# Mutating a minibinder against a FimD/PapC C-terminal domain

The surface this binder covered was a stretch of β-strands and loops on a FimD/PapC C-terminal domain-containing protein from Enterobacterales, with exposed hydrophobic side chains bordered by charged and polar ones.

Target sequence: MELTSTTVIPTKGAIVLADFKARKGARVLVNLSYNGKPLPFGSQVEISQDGQVISSGIVANDGEVFLNGVPASSQLQAKWGNSATEQCQATLNADLSLEKIQFLQLDCR

Starting 63-residue minibinder: MLFKSFKQRYTISEEDKEILIEHYREKAKKSKDKNYSVEFEYEFDKENGGYNLYMYFYKKLSQ

In silico complex, binder last:
Amino acid sequence: MELTSTTVIPTKGAIVLADFKARKGARVLVNLSYNGKPLPFGSQVEISQDGQVISSGIVANDGEVFLNGVPASSQLQAKWGNSATEQCQATLNADLSLEKIQFLQLDCR
Amino acid sequence: MLFKSFKQRYTISEEDKEILIEHYREKAKKSKDKNYSVEFEYEFDKENGGYNLYMYFYKKLSQ
Repeated sequence: MELTSTTVIPTKGAIVLADFKARKGARVLVNLSYNGKPLPFGSQVEISQDGQVISSGIVANDGEVFLNGVPASSQLQAKWGNSATEQCQATLNADLSLEKIQFLQLDCR
Repeated sequence: MLFKSFKQRYTISEEDKEILIEHYREKAKKSKDKNYSVEFEYEFDKENGGYNLYMYFYKKLSQ
């Protein structure tokens, strides 16, 4: 319940439910950067493996996104607009513990 | 003033719920950019044996 503003204004944004079904994988807090800068608030992130989207999330502050069900090897795609320069990709190839939330920093290209 | 906001829902263990809530609260307290905030709701999920955690993220947009 900590708001940084006392002004009440109609909020416009995407509401996305992260579906937690059937997939055991790492829980990861990822800080994503593109050209040395954090990805914008609201950037949409998808994790895929073998061409199938298996997890997704939305970037909050400082380029950070929480992703559930992340396997040891997967592809990350992020998008914050419709142009070729408003999206990026990264490869996840790391030893990720399944016991506790993992923290990662990734360059997204 | 305009705000951009979104909500995320996670079905997670009690331990992970506590870690995420603490993480985002600490991050908000230490943030040098005071245009961000986060709110939490959670409920026990008897069928799956954990919690449904709802996180609401807000960003104040500059004019």

The binder's sheet lay against target F41, I58, A60 and F66. Its helix covered target L29, F66, I101 and F103, with salt bridges to R27, D62 and E64.

Nothing was measured in a lab: all structures and outcomes were computed. Every mutation was made in the binder, and each round was compared with the parent, meaning the best design so far.

## Round 1: F3T+S5Y+F57W

In the binder's first strand, F3 had no stable contact and S5 grazed target F41. F57, in the third strand, rested against target F41 and A60. The variant was predicted to engage the target less strongly than the parent did.

W57 kept both partners and Y5 leaned on target F41, but binder K4 lost that residue, including a hydrogen bond to its backbone. Larger rings may have crowded the area, though no mutation was isolated.

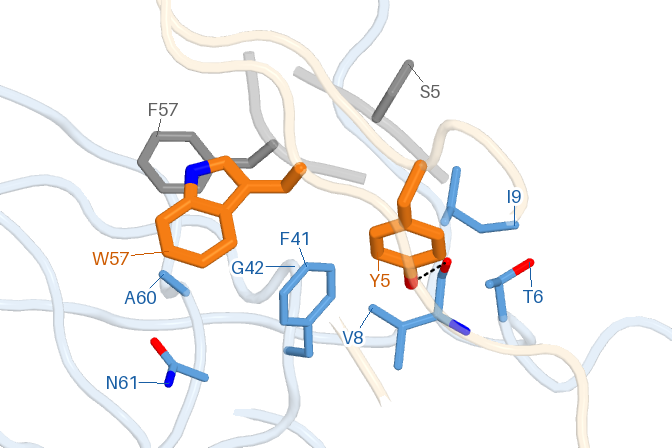
S5Y and F57W near target F41, A60 and N61, with old side chains gray, new ones orange and target residues blue. Only one of the repeated predictions is pictured each time, with dashes for its possible hydrogen bonds; a bond that most other predictions lack is treated as absent in the text.

## Round 2: K59E

Binder K59, in the third strand, lay against target F41. Judged against the parent, the variant's predicted hold was neither firmer nor looser, so it was not kept.

E59 made the same contact. Both side chains have an aliphatic stem, which probably mattered more to the ring than the charge at the tip.

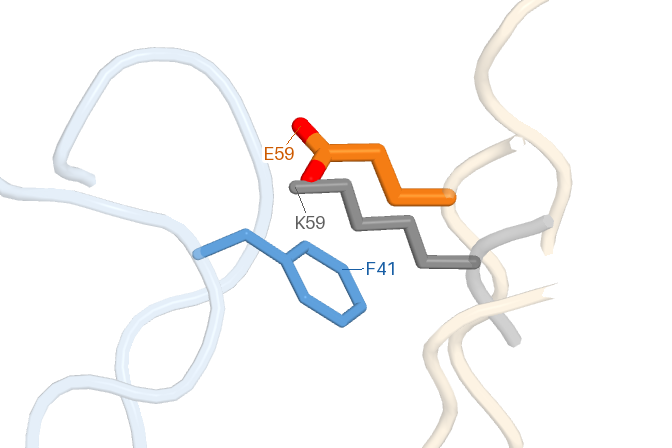
K59E beside target F41.

## Round 3: F3M+L20F+K60R

Binder L20, on the helix, nestled among target L29, F66 and I101, while strand residues F3 and K60 had no steady partners. With these mutations, the modelled association seemed to deteriorate.

F20 kept the leucine's partners, M3 brushed target T6 and R60 stayed free. Even a new salt bridge from binder E15 to target K100 did not compensate. Suspicion fell on the bulkier residue at 20, but this round could not separate the three.

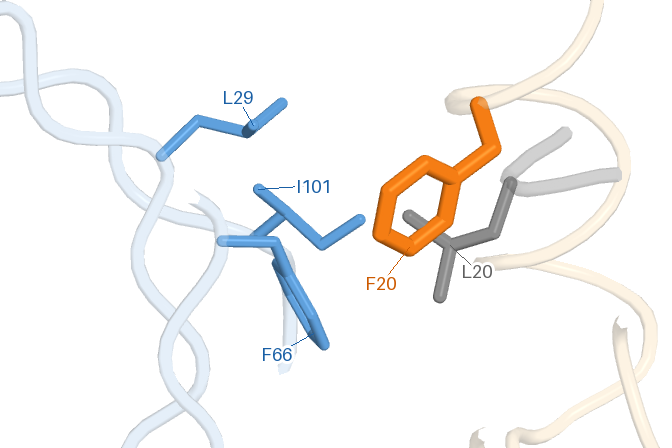
L20F among target L29, F66 and I101.

## Round 4: F6L

Binder F6, in the first strand, spanned target F41, I58, V59 and A60. For this binder, F6L was predicted to hinder binding.

L6 retained target F41 and A60 but fell short of I58 and V59. A broad aromatic ring probably covered this patch better than a smaller, branched side chain.

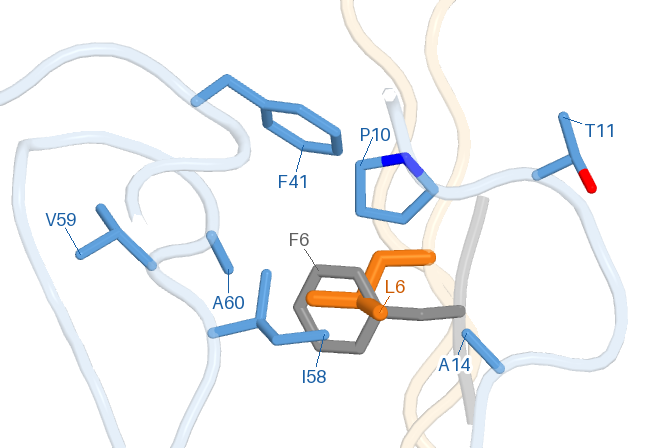
F6L near target F41, I58, V59 and A60.

## Round 5: Y58I

Binder Y58, in the third strand, only skimmed target F41. With Y58I engineered in, the target was expected to find the binder an unchanged partner, and the parent stayed.

I58 of the binder skimmed the same ring. Neighbouring side chains in a strand point opposite ways, so with binder F57 and K59 facing the target, this one probably contributed little.

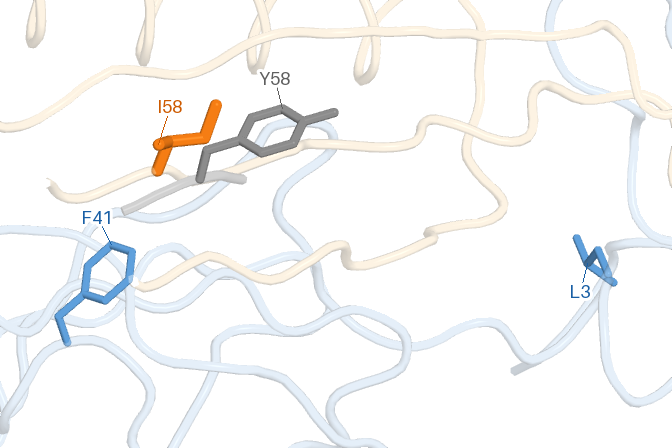
Y58I with target L3 and F41.

## Round 6: E39K

Binder E39, in the second strand, had no lasting target contact. After E39K, the complex was predicted to form as readily as before, and the mutation was set aside.

K39 found no partner either, which likely explained why reversing the charge was tolerated.

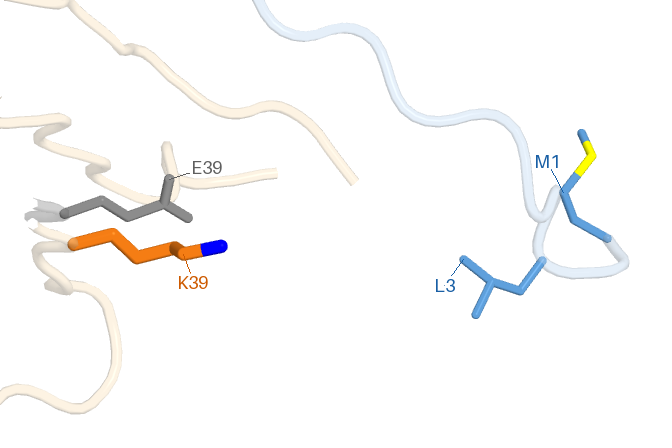
E39K with target M1 and L3.

## Round 7: Y10V+Y36I+Y58I

These tyrosines came from each of the binder's strands: Y10 lay on target F66, Y36 met target F41 and N61, and Y58 grazed F41. The variant was predicted to engage the target more strongly, and it became the parent.

The smaller residues kept the same partners, while the binder repositioned and its Q8 left target I58. Compact β-branched side chains suit strands and may have let the sheet settle better. Y58I had been neutral alone, pointing toward the other two or the combination.

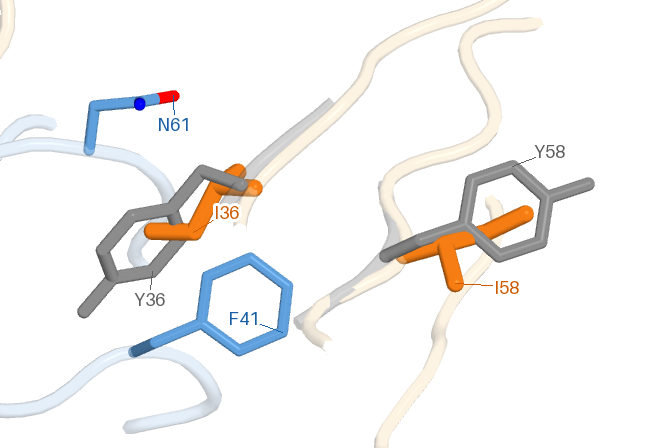
Y36I and Y58I near target F41 and N61, with the old binder laid onto the new pose.

## Round 8: D16S+L20I+S31T

On the binder's helix, D16 formed a salt bridge with target R27 and touched I101, and L20 met target L29, F66 and I101. Binder loop residue S31 brushed target N61 and D62. Against the parent, the variant's computed hold was much looser.

S16 kept target I101 but lost the salt bridge, I20 lost target L29, and T31 grazed only D62. Either helix mutation could have been costly, one removing a charge pair and the other altering a hydrophobic fit.

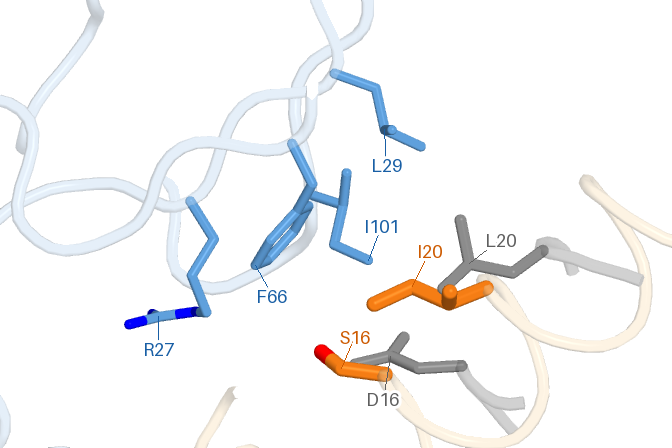
L20I and D16S with target R27, L29, F66 and I101.

## Round 9: L20F

This time binder L20, in contact with target L29, F66 and I101, was changed alone. The predicted association deteriorated sharply.

F20 lost target L29, binder I19 came off target I101, and binder K4 lost its hydrogen bond to the target backbone. Since F20 had kept L29 in round 3, the likelier common problem was a rigid ring that disturbed how the helix sat.

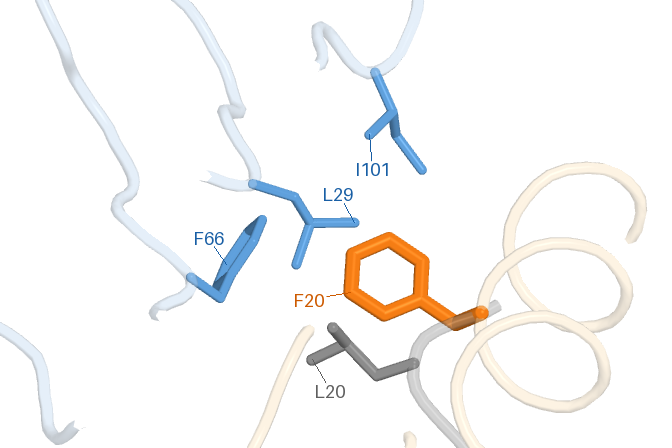
L20F beside target L29, F66 and I101.

## Round 10: I12M

Binder I12, in the first strand, lightly touched target F66. I12M was predicted to hinder binding.

M12 made fuller contact with that ring, but the binder moved and its F6 lost target G42. A longer side chain may have bought local contact at the expense of the sheet's overall fit.

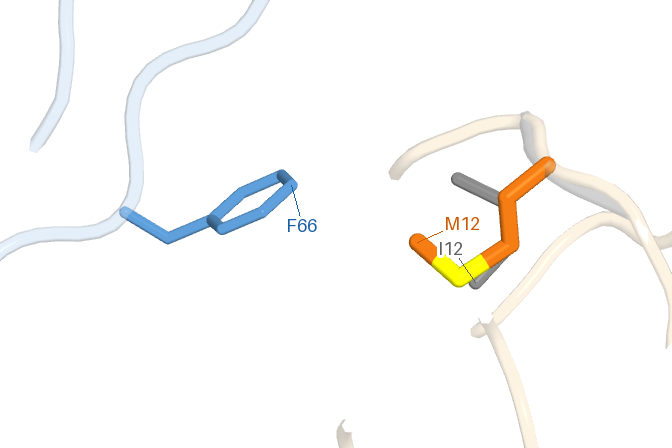
I12M beside target F66, with the old binder laid onto the new pose.

## Round 11: N48Q

Binder N48 sat in a loop without a steady target partner. With N48Q, the target was expected to find an equally tight partner, so the parent was retained.

Q48 just reached target T6. A glancing touch from a similar amide probably buried too little surface to matter.

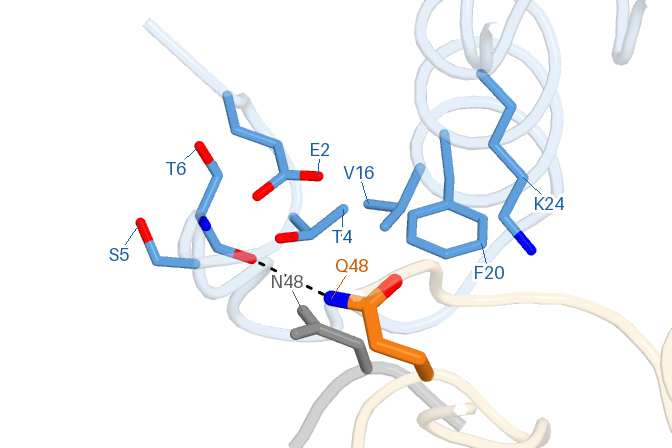
N48Q near target T4, S5 and T6.

## Round 12: K4I

Binder K4, in the first strand, lay along target F41 and hydrogen-bonded to its backbone. After K4I, the complex was predicted to form less readily.

I4 touched target L3 and F41, but the hydrogen bond was gone. This edge position may have suited a long, flexible, polar-tipped residue better than a purely hydrophobic one.

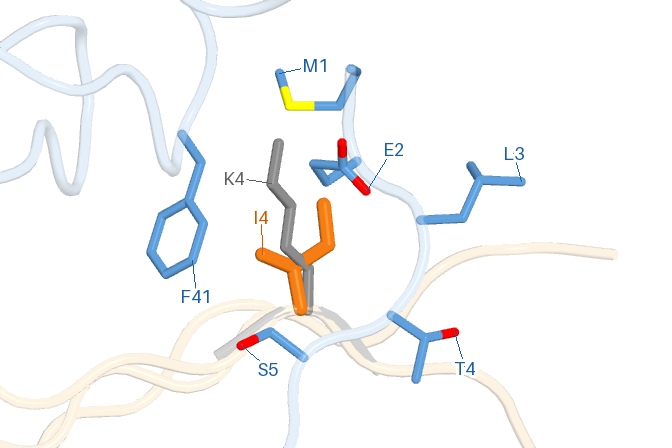
K4I near target L3 and F41, with the old binder laid onto the new pose.

## Round 13: F6Y

In the parent, binder F6 covered target F41, G42, I58, V59 and A60. The F6Y variant was predicted to engage the target more strongly and was carried forward.

Y6 kept target F41, G42 and I58. As the binder resettled, its Q8 reached target G57, its I12 reached target F66 and its F57 reached target I58. Binder K4 let go of target F41, so its hydrogen bond was dispensable here. Unlike leucine, tyrosine preserved the ring and the reach to I58, and its hydroxyl may have favored the new seating.

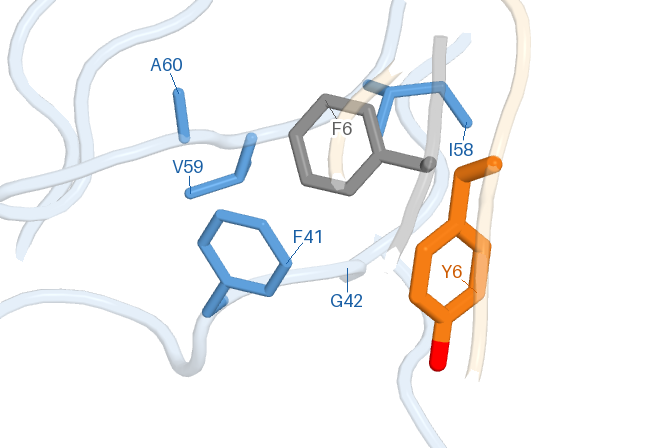
F6Y with target F41, G42, I58, V59 and A60.

## Round 14: K17A

Binder K17, on the helix, had no stable target contact. Judged against the parent, the K17A variant's predicted hold was looser.

A17 touched nothing on the target either. The binder moved, but the contacts offered no explanation.

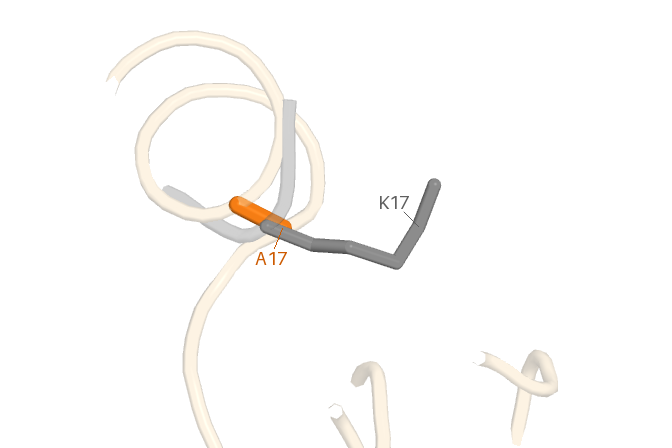
K17A, with no target residue close enough to draw.

## Round 15: L20Y

Binder L20 still sat among target L29, F66 and I101. With L20Y, the modelled association seemed to deteriorate severely.

The variant could not be placed reliably, so its contacts were unknown. Tyrosine would plausibly bring the same bulk problem as phenylalanine, plus a hydroxyl in nonpolar surroundings.

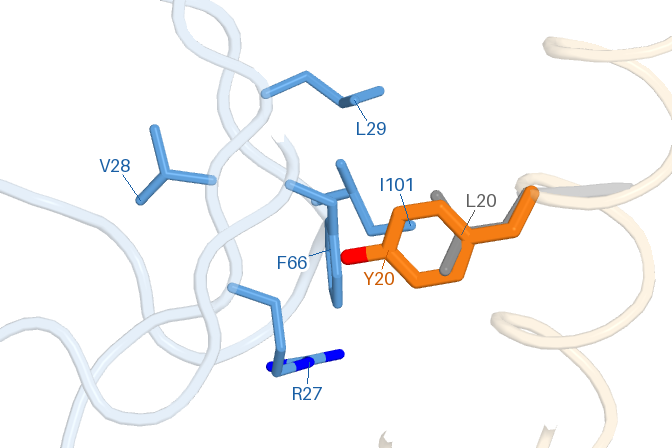
L20Y near target L29, F66 and I101, with the variant laid onto the earlier design's pose.

## Round 16: L20F

Phenylalanine again replaced binder L20 at target L29, F66 and I101, now in the parent carrying Y6. It was predicted to hinder binding greatly.

F20 missed target L29, and the contacts that binder Q8, I12 and F57 had gained in round 13 disappeared. A misfit on the helix apparently spread to the sheet.

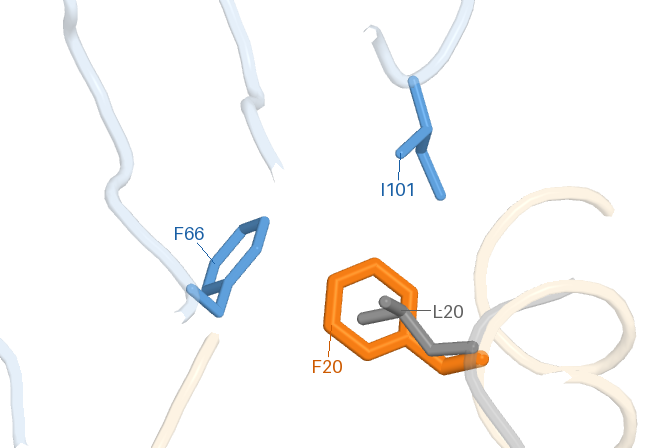
L20F with target F66 and I101, with the old binder laid onto the new pose.

## Round 17: Y6H+I12Y+L20W

Binder Y6 covered target F41, G42 and I58, binder I12 met target F66, and binder L20 met target L29, F66 and I101. With all three replaced, the target was expected to find a far looser partner.

No trustworthy arrangement emerged. Tryptophan fitted the pattern of poorly tolerated rings at 20, but the smaller, more polar H6 or bulkier Y12 could also have contributed.

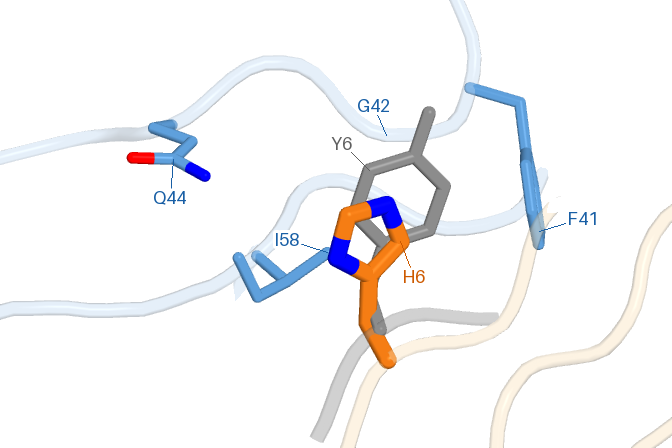
Y6H near target F41, G42 and I58, with the variant laid onto the earlier design's pose.

## Round 18: I36Y

Binder I36, in the second strand, now touched only target F41, and this mutation restored the starting residue. The complex was predicted to form more readily, making this variant the parent.

Y36 reached both target F41 and N61. Binder F44 also gained target P10, and binder M55 gained target F66. The longer, polar-tipped ring probably suited this border between aromatic and polar surface. In hindsight, round 7 may have owed more to Y10V than to Y36I, though Y10V was never tested alone.

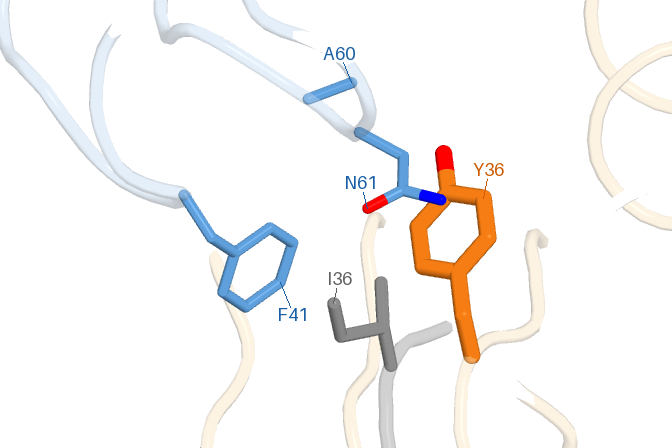
I36Y with target F41, A60 and N61.

## Round 19: T11N+S31Y+G50K

Binder T11, in the first strand, hydrogen-bonded through its backbone to target N68. Binder S31 hydrogen-bonded to target N61, and G50, in the third strand, had no steady partner. The variant was predicted to engage the target far less strongly than the parent did.

N11 kept the backbone bond, Y31 traded its hydrogen bond for packing against target N61 and D62, and K50 stayed free. Binder F44 and M55 lost their new contacts. Bulk at 31 or losing a flexible glycine might have been responsible, but neither was isolated.

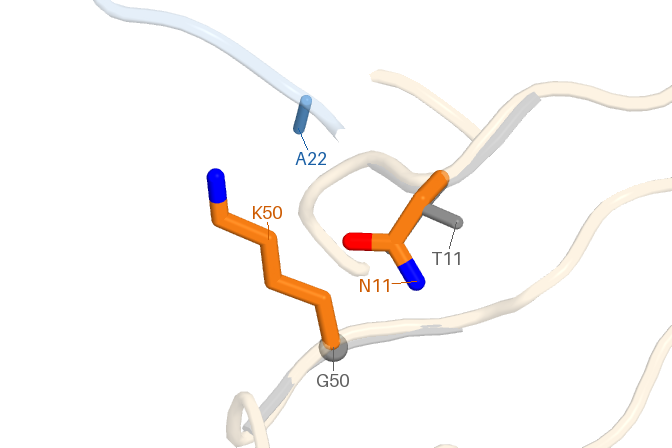
T11N and G50K with target A22, with the old binder laid onto the new pose.

## What this target wants from a binder

The best design came from round 18 and carried F6Y+Y10V+Y58I relative to the start. It was predicted to bind far better, with a confidently modelled interface.

Final sequence: MLFKSYKQRVTISEEDKEILIEHYREKAKKSKDKNYSVEFEYEFDKENGGYNLYMYFIKKLSQ

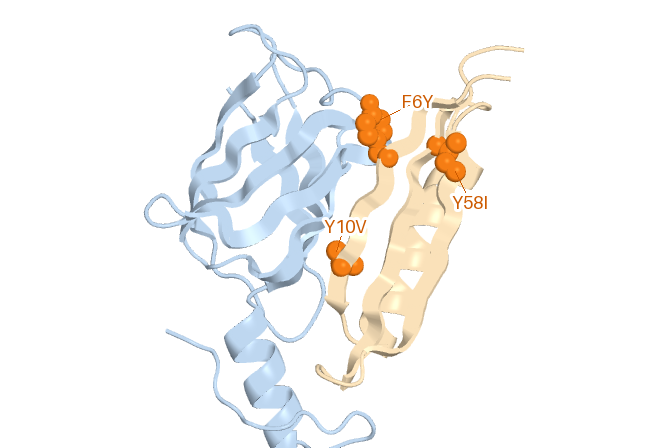
The final complex, with the target pale blue, the binder pale orange and side chains that differ from the start as orange spheres.

On the helix, the predictions favored leucine at binder position 20, fitted among target L29, F66 and I101. Every variant that replaced it fared worse. Around it, binder D16 paired with target R27, and binder H23 and K27 addressed the acidic edge at target E64 and D62. Keeping these charge partners looked prudent, although none was tested alone.

On the sheet, the predictions favored tyrosine at binder positions 6 and 36, where it linked target F41 to I58 and N61 respectively. They also favored keeping binder K4 and F57 beside target F41, and compact hydrophobic residues at 10 and 12 against target F66. Binder positions 39, 48, 58 and 59 tolerated the substitutions tried.

The predictions argued against aromatic rings at binder position 20, leucine at 6, isoleucine at 4, methionine at 12 and, for unexplained reasons, alanine at 17.